Interviewer: How does a binder grip a surface where greasy side chains lie among charged ones? That is the problem posed by the strands and helices of this type II toxin-antitoxin system RelE/ParE family toxin from a Planctomycetota bacterium.

The target is: MYKVGVAQQAEKFIRKQDKRVQRQIINKIRGLSENPRPQVCKKLQGYKELYRIPSGNYRIVYTIAEKKLLVFVVRTAHRKDIYKRLDR

The starting binder, a nanobody, is: QVQLVETGGGLVQAGGSLRLSCVASGGTGSIVETGWFRQAPGKERDFVAGITSFLGDTYYQDSVKGRFTISRDNAKNTVYLQMNSLKPEDTAVYYCKAEVFGLGRDPEVYDVWGRGTLVTVSS

Structure prediction before any mutation:
Amino acid sequence: MYKVGVAQQAEKFIRKQDKRVQRQIINKIRGLSENPRPQVCKKLQGYKELYRIPSGNYRIVYTIAEKKLLVFVVRTAHRKDIYKRLDR
Amino acid sequence: QVQLVETGGGLVQAGGSLRLSCVASGGTGSIVETGWFRQAPGKERDFVAGITSFLGDTYYQDSVKGRFTISRDNAKNTVYLQMNSLKPEDTAVYYCKAEVFGLGRDPEVYDVWGRGTLVTVSS
């Protein structure tokens, strides 16, 4: 199983949502520990080791440190906002 | 440049309790997991307990299950180890370790260790 980390900004975004949405997103994130590349994931072009999965109208962007068996969620946002400021 | 400081060690009689604290400072928002390890004289450093920073999943060495409880207070950047029903074989230097995710070039995880705190359990 993979360990799961979540960036502080992504966690703050999740914590601001309704509890039903929080649970939905958290369940998707927990699923990445069992399978970091589910069929619904998309590798983001132009980025090394960035992946995206949906959670309803939200998107979860994460990276995988394969040698350490770690998934790190770098961003969670509404699907319309997910690509804003992905770059540093 | 995460830094960890352990407190709460000391001398206690068998059957007693202690609570260790590990306070993190620096770039703590990248901590993935925090754990406790211990090293008895002449032995290797062994895993005791761990807790993940977001999901809160906990892990324990079999010999401490039911007696030790790891918990966290993210607002204080502190992880606790409540040690109950202490035995002489629990005597060791207890170290806090944080696994920290490094953003930048390649995705990587690195360990940060505290200086350790001595727990002595007398008969």
């Amino acid at each position: 199983m993979y360990k799961v980390g979540v960036a502080q900004q992504a966690e703050k975004f999740i914590r601001k949502q309704d509890k039903r949405v929080q649970r939905q997103i958290i369940n998707k994130i927990r699923g990445l520990s069992e399978n970091p590349r589910p069929q619904v994931c998309k590798k983001l072009q132009g980025y090394k080791e960035l992946y995206r999965i949906p959670s309803g109208n939200y998107r979860i962007v994460y990276t995988i440190a394969e040698k350490k068996l770690l998934v790190f969620v770098v961003r969670t946002a509404h699907r319309k906002d997910i690509y804003k400021r992905l770059d540093r | 440049q995460v830094q960890l400081v352990e407190t709460g060690g000391g001398l206690v009689q068998a059957g007693g309790s202690l609570r260790l604290s590990c306070v993190a400072s620096g770039g703590t928002g990248s901590i993935v997991e925090t754990g406790w390890f211990r090293q008895a004289p002449g032995k290797e450093r062994d895993f005791v307990a761990g807790i993940t920073s977001f999901l809160g999943d906990t892990y324990y060495q079999d010999s401490v299950k039911g007696r030790f409880t790891i918990s966290r207070d993210n607002a204080k950047n502190t992880v606790y180890l409540q040690m109950n029903s202490l035995k002489p074989e629990d005597t060791a230097v207890y170290y806090c370790k944080a696994e920290v995710f490094g953003l930048g070039r390649d995705p990587e995880v690195y360990d940060v260790w505290g200086r350790g705190t001595l727990v002595t359990v007398s008969s």

Designer: It has to cover the nonpolar patches while leaving nearby charges with a partner or access to water. Every structure and binding outcome here is a computational prediction, not a measurement. Numbering runs sequentially along each chain, without an antibody scheme. Each trial mutates the best binder so far, which we call the reference.

Interviewer: Would the nanobody bind better or worse after Asp57Pro?

Designer: Worse, the prediction says. Its Asp57, in the CDR2 loop, forms a salt bridge with target Arg30. Proline removes the charge and restricts the backbone. Either could matter, but the variant has no reliable pose to inspect.

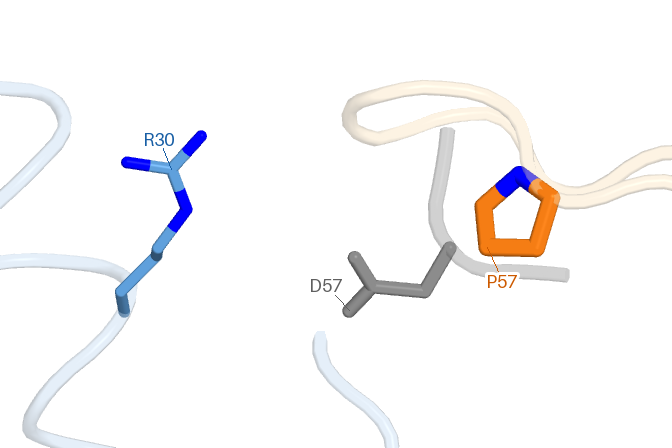
Asp57Pro beside target Arg30, with the old side chain gray, the new one orange and target residues blue. Here and below, any dashes link polar atoms that lie close in one sampled model; the discussion ignores those that don't recur across predictions.

Interviewer: Would Val32Tyr+Phe54His outcompete the reference for the target?

Designer: No, it is expected to lose. Binder Val32 rests against target Gly5, Leu70 and Phe72, while binder Phe54 meets a largely nonpolar patch of target Val6, Glu11, Ile14, Ile26 and Ile29. Tyrosine may crowd the first site, or histidine may be too polar for the second. The variant's placement is uncertain, and neither mutation can be singled out.

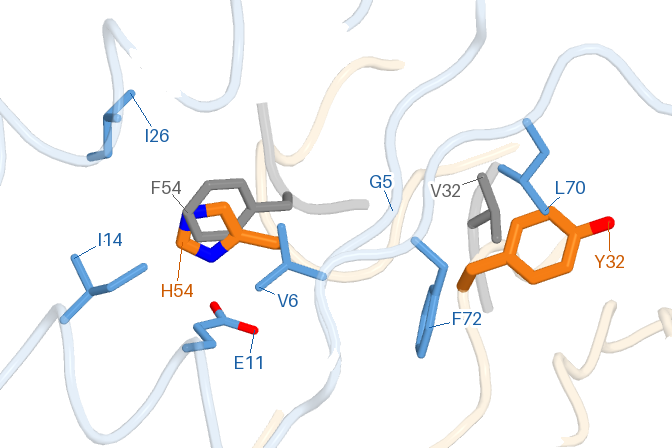
Val32Tyr+Phe54His with target Gly5, Val6, Glu11, Ile14, Ile26, Leu70 and Phe72.

Interviewer: Does Val109Trp reduce affinity?

Designer: Yes, predicted affinity falls. Val109, in the binder's CDR3, lies against target Lys68 and Leu70. The much larger tryptophan may not fit there, though no convincing complex emerges to show it.

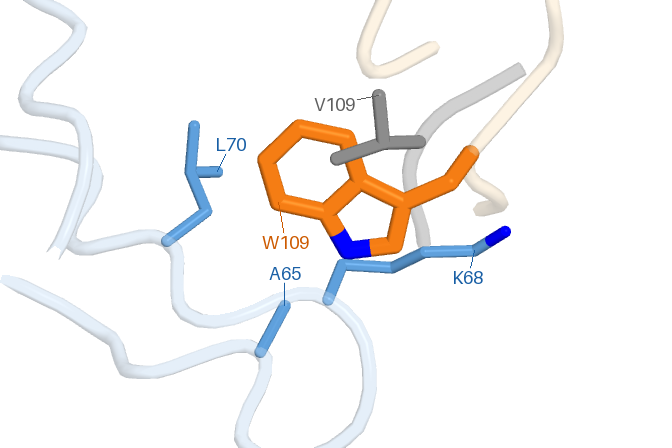
Val109Trp laid onto the reference pose, near target Ala65, Lys68 and Leu70.

Interviewer: Evaluate Leu55Pro+Phe101Glu: better binder, worse binder, or equivalent?

Designer: A far worse binder, as modelled. Binder Leu55 touches target Val4 and Arg30, and binder Phe101 covers target Thr63, Leu70 and Phe72. The variant has no dependable pose. Proline could distort CDR2, and glutamate would bring a charge to a greasy surface, but their effects cannot be separated.

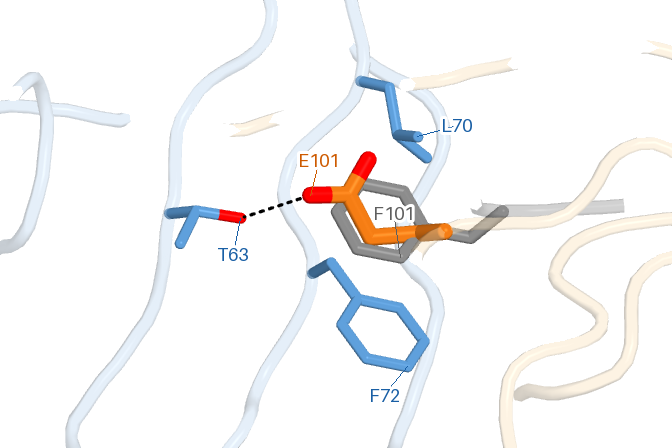
Phe101Glu with target Thr63, Leu70 and Phe72.

Interviewer: Does Phe54Tyr impair binding?

Designer: No, it greatly improves predicted binding, and this becomes the reference. The ring keeps target Val6, Glu11, Ile14 and Ile26, and exchanges Ile29 for Arg15. The pose shifts, and binder Thr52 and Ser53 now hydrogen-bond to the backbone of target Val4 and Val6, respectively. Some contacts go, including binder Glu99's salt bridge to target Lys3. Tyrosine plausibly suits this patch because its ring covers the nonpolar part while its hydroxyl tolerates the charged edge.

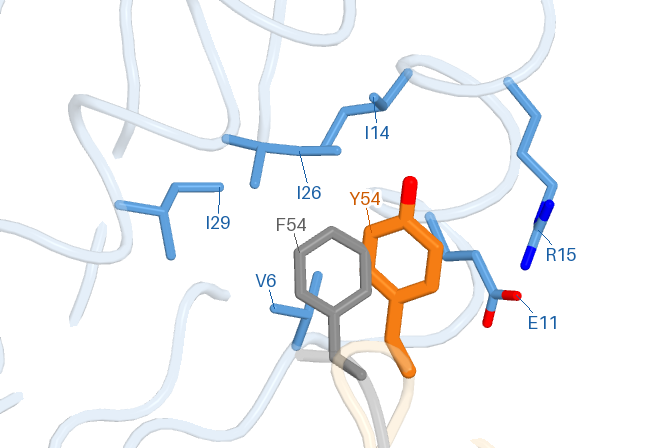
Phe54Tyr among target Val6, Glu11, Ile14, Arg15, Ile26 and Ile29.

Interviewer: How would you characterise the impact of Tyr54Ala on the bound state?

Designer: The modelled bound state is strongly destabilised. A methyl group presumably cannot fill the ring's space between target Val6, Ile14 and Ile26, and the nanobody can no longer be placed with confidence.

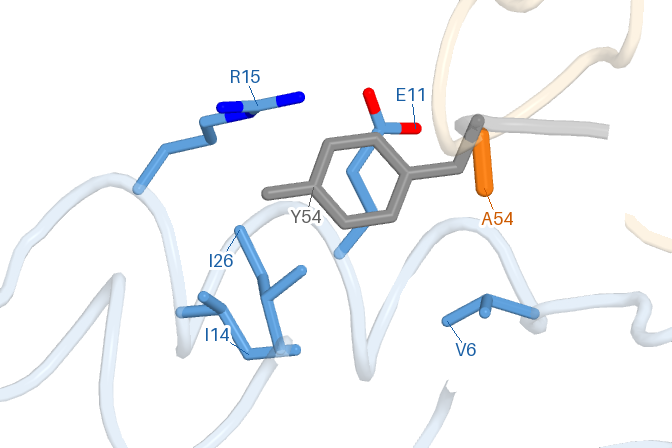
Tyr54Ala with target Val6, Glu11, Ile14, Arg15 and Ile26.

Interviewer: Would binding be better or worse after Tyr54Leu+Leu103Ile?

Designer: Far worse, by the prediction. Binder Leu54 reaches target Val6 and Glu11 but misses Ile14, Arg15 and Ile26, and new hydrogen bonds elsewhere do not compensate. Binder position 103 has no persistent contact before or after. That points toward the missing ring, although the pair does not isolate it.

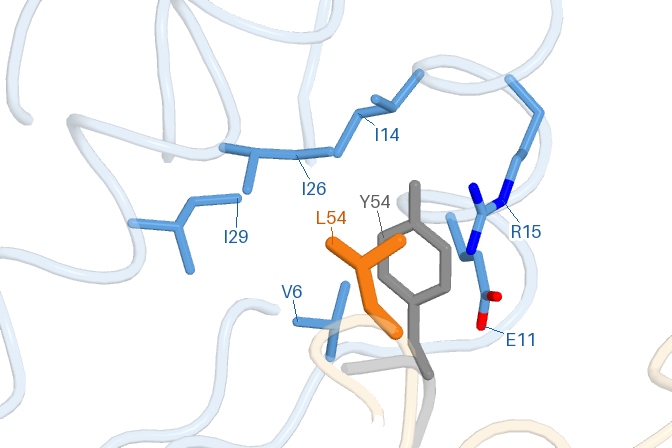
Tyr54Leu with target Val6, Glu11, Ile14, Arg15, Ile26 and Ile29.

Interviewer: Would Tyr54Gln outcompete the reference?

Designer: No, it is expected to lose heavily. Glutamine touches target Val6, Gln8 and Glu11 but gives up Ile14, Arg15 and Ile26, while binder Leu55 leaves target Ile26 and Arg30. A polar tip without the ring seems insufficient.

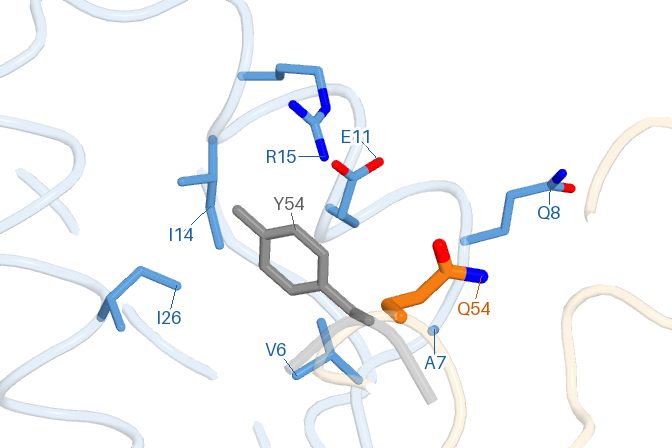
Tyr54Gln with target Val6, Gln8, Glu11, Ile14, Arg15 and Ile26.

Interviewer: Does Val32Ile reduce affinity?

Designer: No, computed affinity stays about the same. Both side chains contact target Leu70 and Phe72, so the extra carbon appears to add little. Binder Leu55 loses touch with target Ile26 at no evident cost. The reference keeps valine.

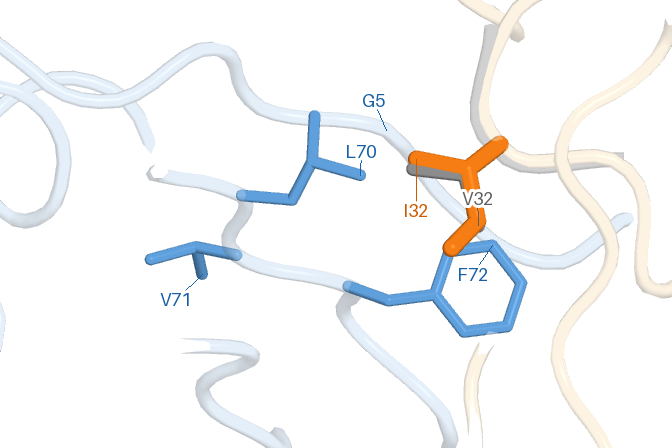
Val32Ile beside target Gly5, Leu70, Val71 and Phe72.

Interviewer: Is the Tyr59Leu variant a better binder, a worse one, or equivalent?

Designer: A worse one, in the prediction. Binder Tyr59 leans on target Lys3, whereas leucine finds no lasting contact, and binder Thr52 loses its hold on target Val4. An aromatic face may support the lysine's long chain better than the shorter leucine can.

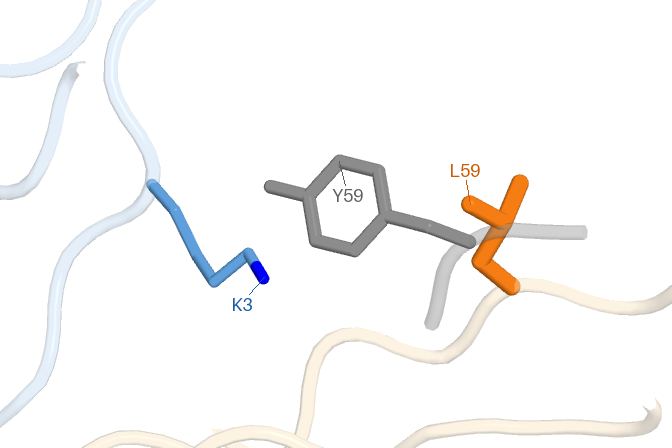
Tyr59Leu next to target Lys3.

Interviewer: Does Leu55Glu+Val109Leu impair binding?

Designer: Yes, predicted binding is severely impaired. In the reference, binder Leu55 contacts target Val6, Ile26 and Arg30, and binder Val109 contacts target Ala65 and Lys68. Burying glutamate among nonpolar groups could be costly even with an arginine nearby. With no trustworthy pose and both mutations present, that remains a guess.

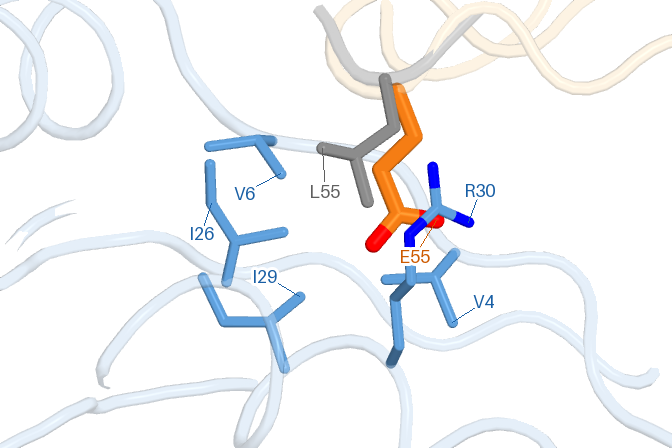
Leu55Glu laid onto the reference pose, near target Val4, Val6, Ile26, Ile29 and Arg30.

Interviewer: What does Gly102Arg do to the bound state?

Designer: It stabilises the modelled complex and is carried forward. Neither residue makes a steady contact with the target, but binder Leu103 now meets target Leu86, and the backbones of binder Arg105 and target Lys48 form a hydrogen bond. Replacing a flexible glycine may favor a CDR3 shape that presents its neighbours better.

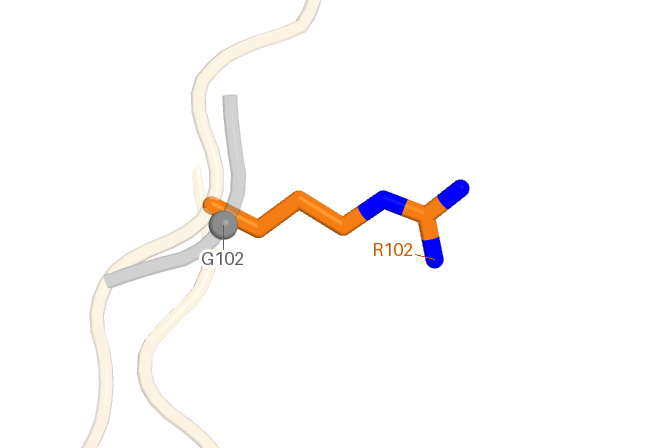
Gly102Arg, with no target residue close enough to draw.

Interviewer: On that background, would binding be better or worse after Tyr54Phe?

Designer: Far worse, as computed. The ring trades target Arg15 for Ile29 again, and binder Ser53 loses its hydrogen bond to target Val6. Only a hydroxyl has been removed, so that group appears important, although no specific hydrogen-bond partner is evident for it.

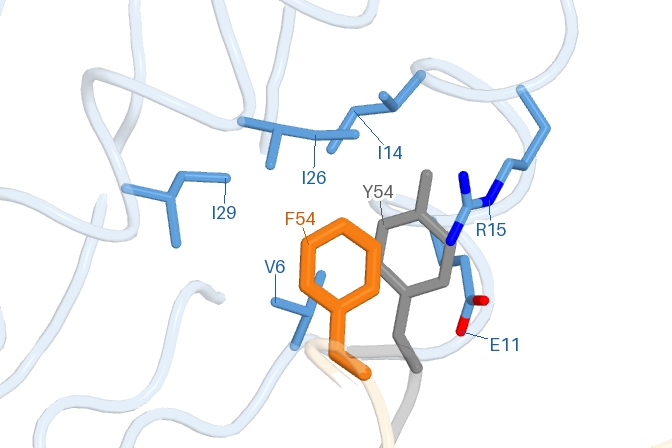
Tyr54Phe among target Val6, Glu11, Ile14, Arg15, Ile26 and Ile29.

Interviewer: Would Glu108Tyr outcompete the reference?

Designer: No, it is predicted to lose. Binder position 108 has no stable target contact with either side chain, and binder Glu99 even gains a salt bridge to target Lys68. The contacts do not explain this result.

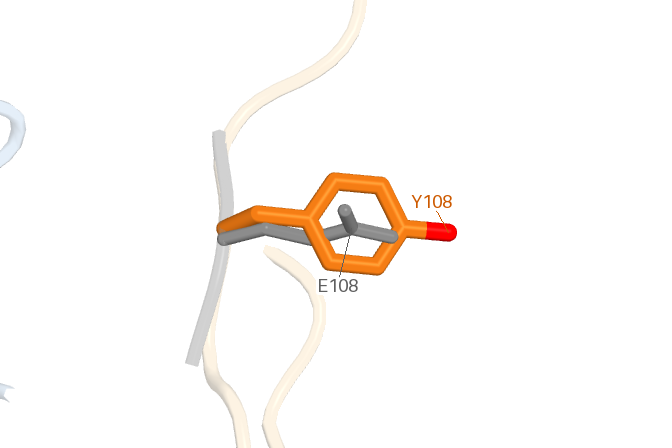
Glu108Tyr, with no target residue near enough to show.

Interviewer: Does combining them as Tyr54Phe+Glu108Tyr reduce affinity?

Designer: Yes, predicted affinity drops sharply. Binder Phe54 lacks the contact with target Arg15, and binder Tyr108 still has no regular partner. The binder's Ser53 hydrogen bond goes, and its Arg72 approaches target Arg15, a possible repulsion. Each mutation is also unfavorable alone.

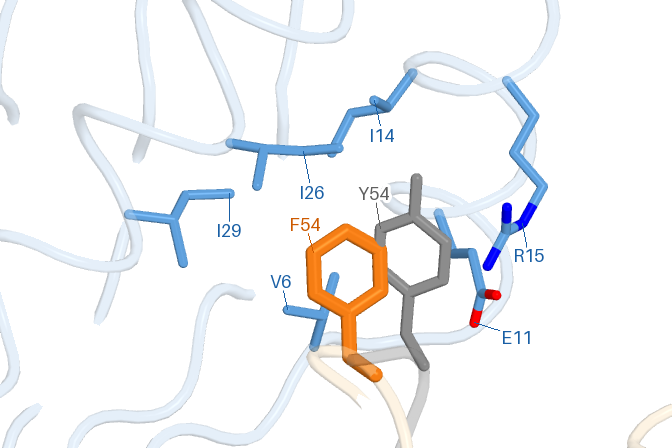
Tyr54Phe with target Val6, Glu11, Ile14, Arg15, Ile26 and Ile29.

Interviewer: Evaluate Val32Ile+Tyr54Phe: better, worse, or equivalent?

Designer: A far worse binder is predicted. The pose shifts, and binder Ile32 adds target Lys3 and Gly5 to its contacts. However, the ring leaves target Arg15 and binder Ser53 again loses its bond. Isoleucine, about neutral earlier, apparently cannot make up for the hydroxyl.

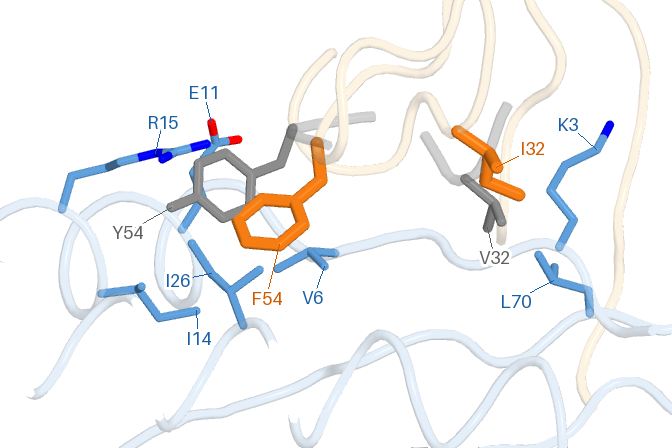
Val32Ile+Tyr54Phe with target Lys3, Val6, Glu11, Ile14, Arg15, Ile26 and Leu70.

Interviewer: Does Ser30Leu+Tyr54Phe impair binding?

Designer: Yes, modelled binding is greatly impaired. Binder Leu30 settles against target Phe72, which serine only grazes, but binder Leu55 loses target Val6 and binder Val109 loses target Ala65 and Lys68. Here phenylalanine keeps all of tyrosine's neighbours, so touching target Arg15 cannot be the whole reason for tyrosine's advantage.

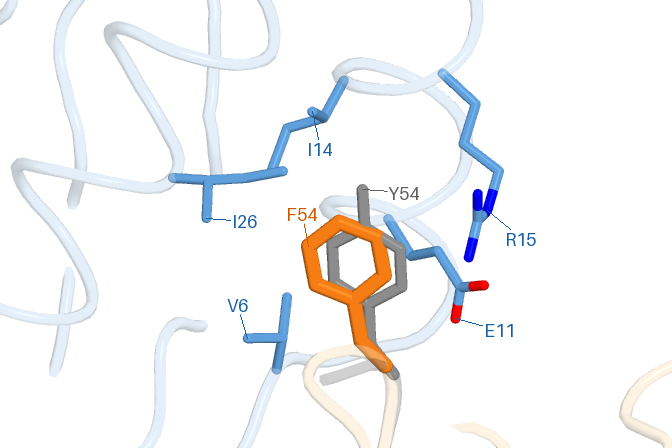
Tyr54Phe beside target Val6, Glu11, Ile14, Arg15 and Ile26.

Interviewer: How does Ser30Leu+Glu33Val affect the bound state?

Designer: It is predicted to stabilise it, and the pair joins the reference. Binder Leu30 again rests on target Phe72. Binder Val33 gives up glutamate's salt bridge to target Lys3 but still lies against that residue. Elsewhere, binder Glu99 pairs with target Lys68, and binder Leu103 leaves target Leu86. Added nonpolar contact may outweigh the losses, though neither mutation is tested alone.

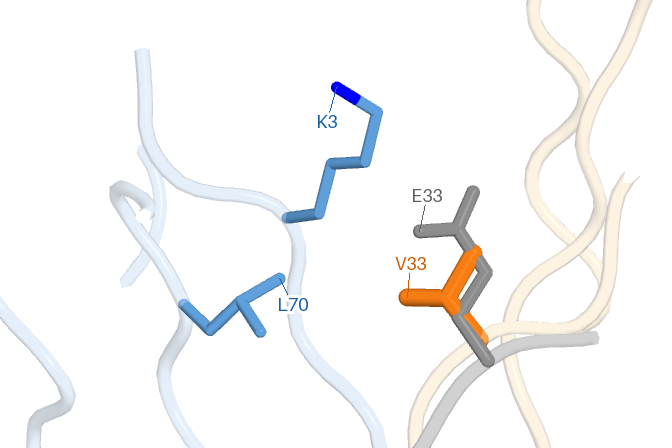
Glu33Val with target Lys3 and Leu70.

Interviewer: Would the nanobody bind better or worse after Leu30Tyr?

Designer: Far worse, according to the prediction. Tyrosine keeps target Phe72 and adds Ala7, but the backbone hydrogen bond between binder Gly29 and target Gln8 disappears. Binder Tyr54 also loses target Ile26, and binder Glu99 loses target Lys68. The bulkier ring may push CDR1 out of place.

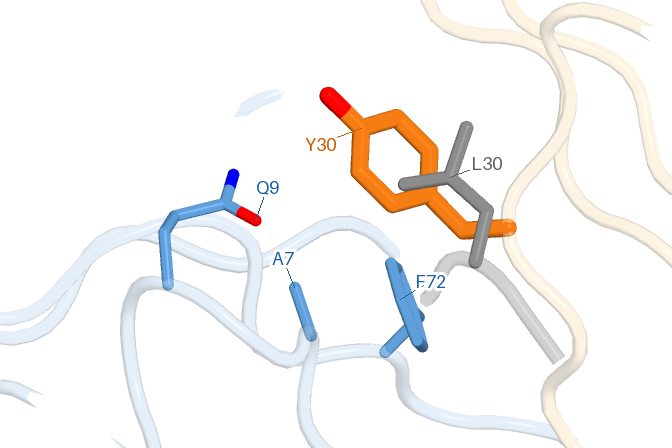
Leu30Tyr near target Ala7, Gln9 and Phe72.

Interviewer: Which design comes out best overall?

Designer: The one carrying Ser30Leu+Glu33Val+Phe54Tyr+Gly102Arg. It is predicted to bind far better than the starting nanobody, with a confidently modelled interface.

Its sequence is: QVQLVETGGGLVQAGGSLRLSCVASGGTGLIVVTGWFRQAPGKERDFVAGITSYLGDTYYQDSVKGRFTISRDNAKNTVYLQMNSLKPEDTAVYYCKAEVFRLGRDPEVYDVWGRGTLVTVSS

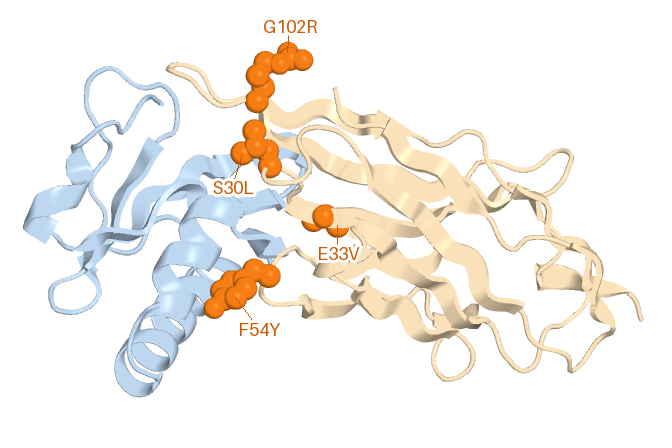
The final complex, with the target pale blue, the binder pale orange and the side chains that differ from the start as orange spheres.

Interviewer: So what does this target want from a binder?

Designer: Above all, the predictions favor tyrosine at binder position 54, against target Val6, Glu11, Ile14, Arg15 and Ile26. Both ring and hydroxyl seem to matter. Around it, they favor keeping binder Ser53 bonded to the target backbone, binder Leu55 on target Ile26, binder Asp57 paired with target Arg30, and binder Tyr59 on target Lys3.

Over the target's strands, they favor nonpolar side chains of the right size. Binder Leu30, Val32 and Phe101 gather on target Phe72, with isoleucine tolerated at 32. Binder Val33 meets target Lys3, and binder Val109 fits beside target Ala65 and Lys68, a lysine that also pairs with binder Glu99 and Asp111. At binder position 102, arginine is preferred to glycine, perhaps for loop shape.

The predictions disfavor replacing the binder's Tyr54, even with phenylalanine, as well as proline at 57, leucine at 59, tyrosine at 30 or 108, and tryptophan at 109. Proline at 55 and glutamate at 55 or 101 also look risky, though that evidence comes only from paired mutations.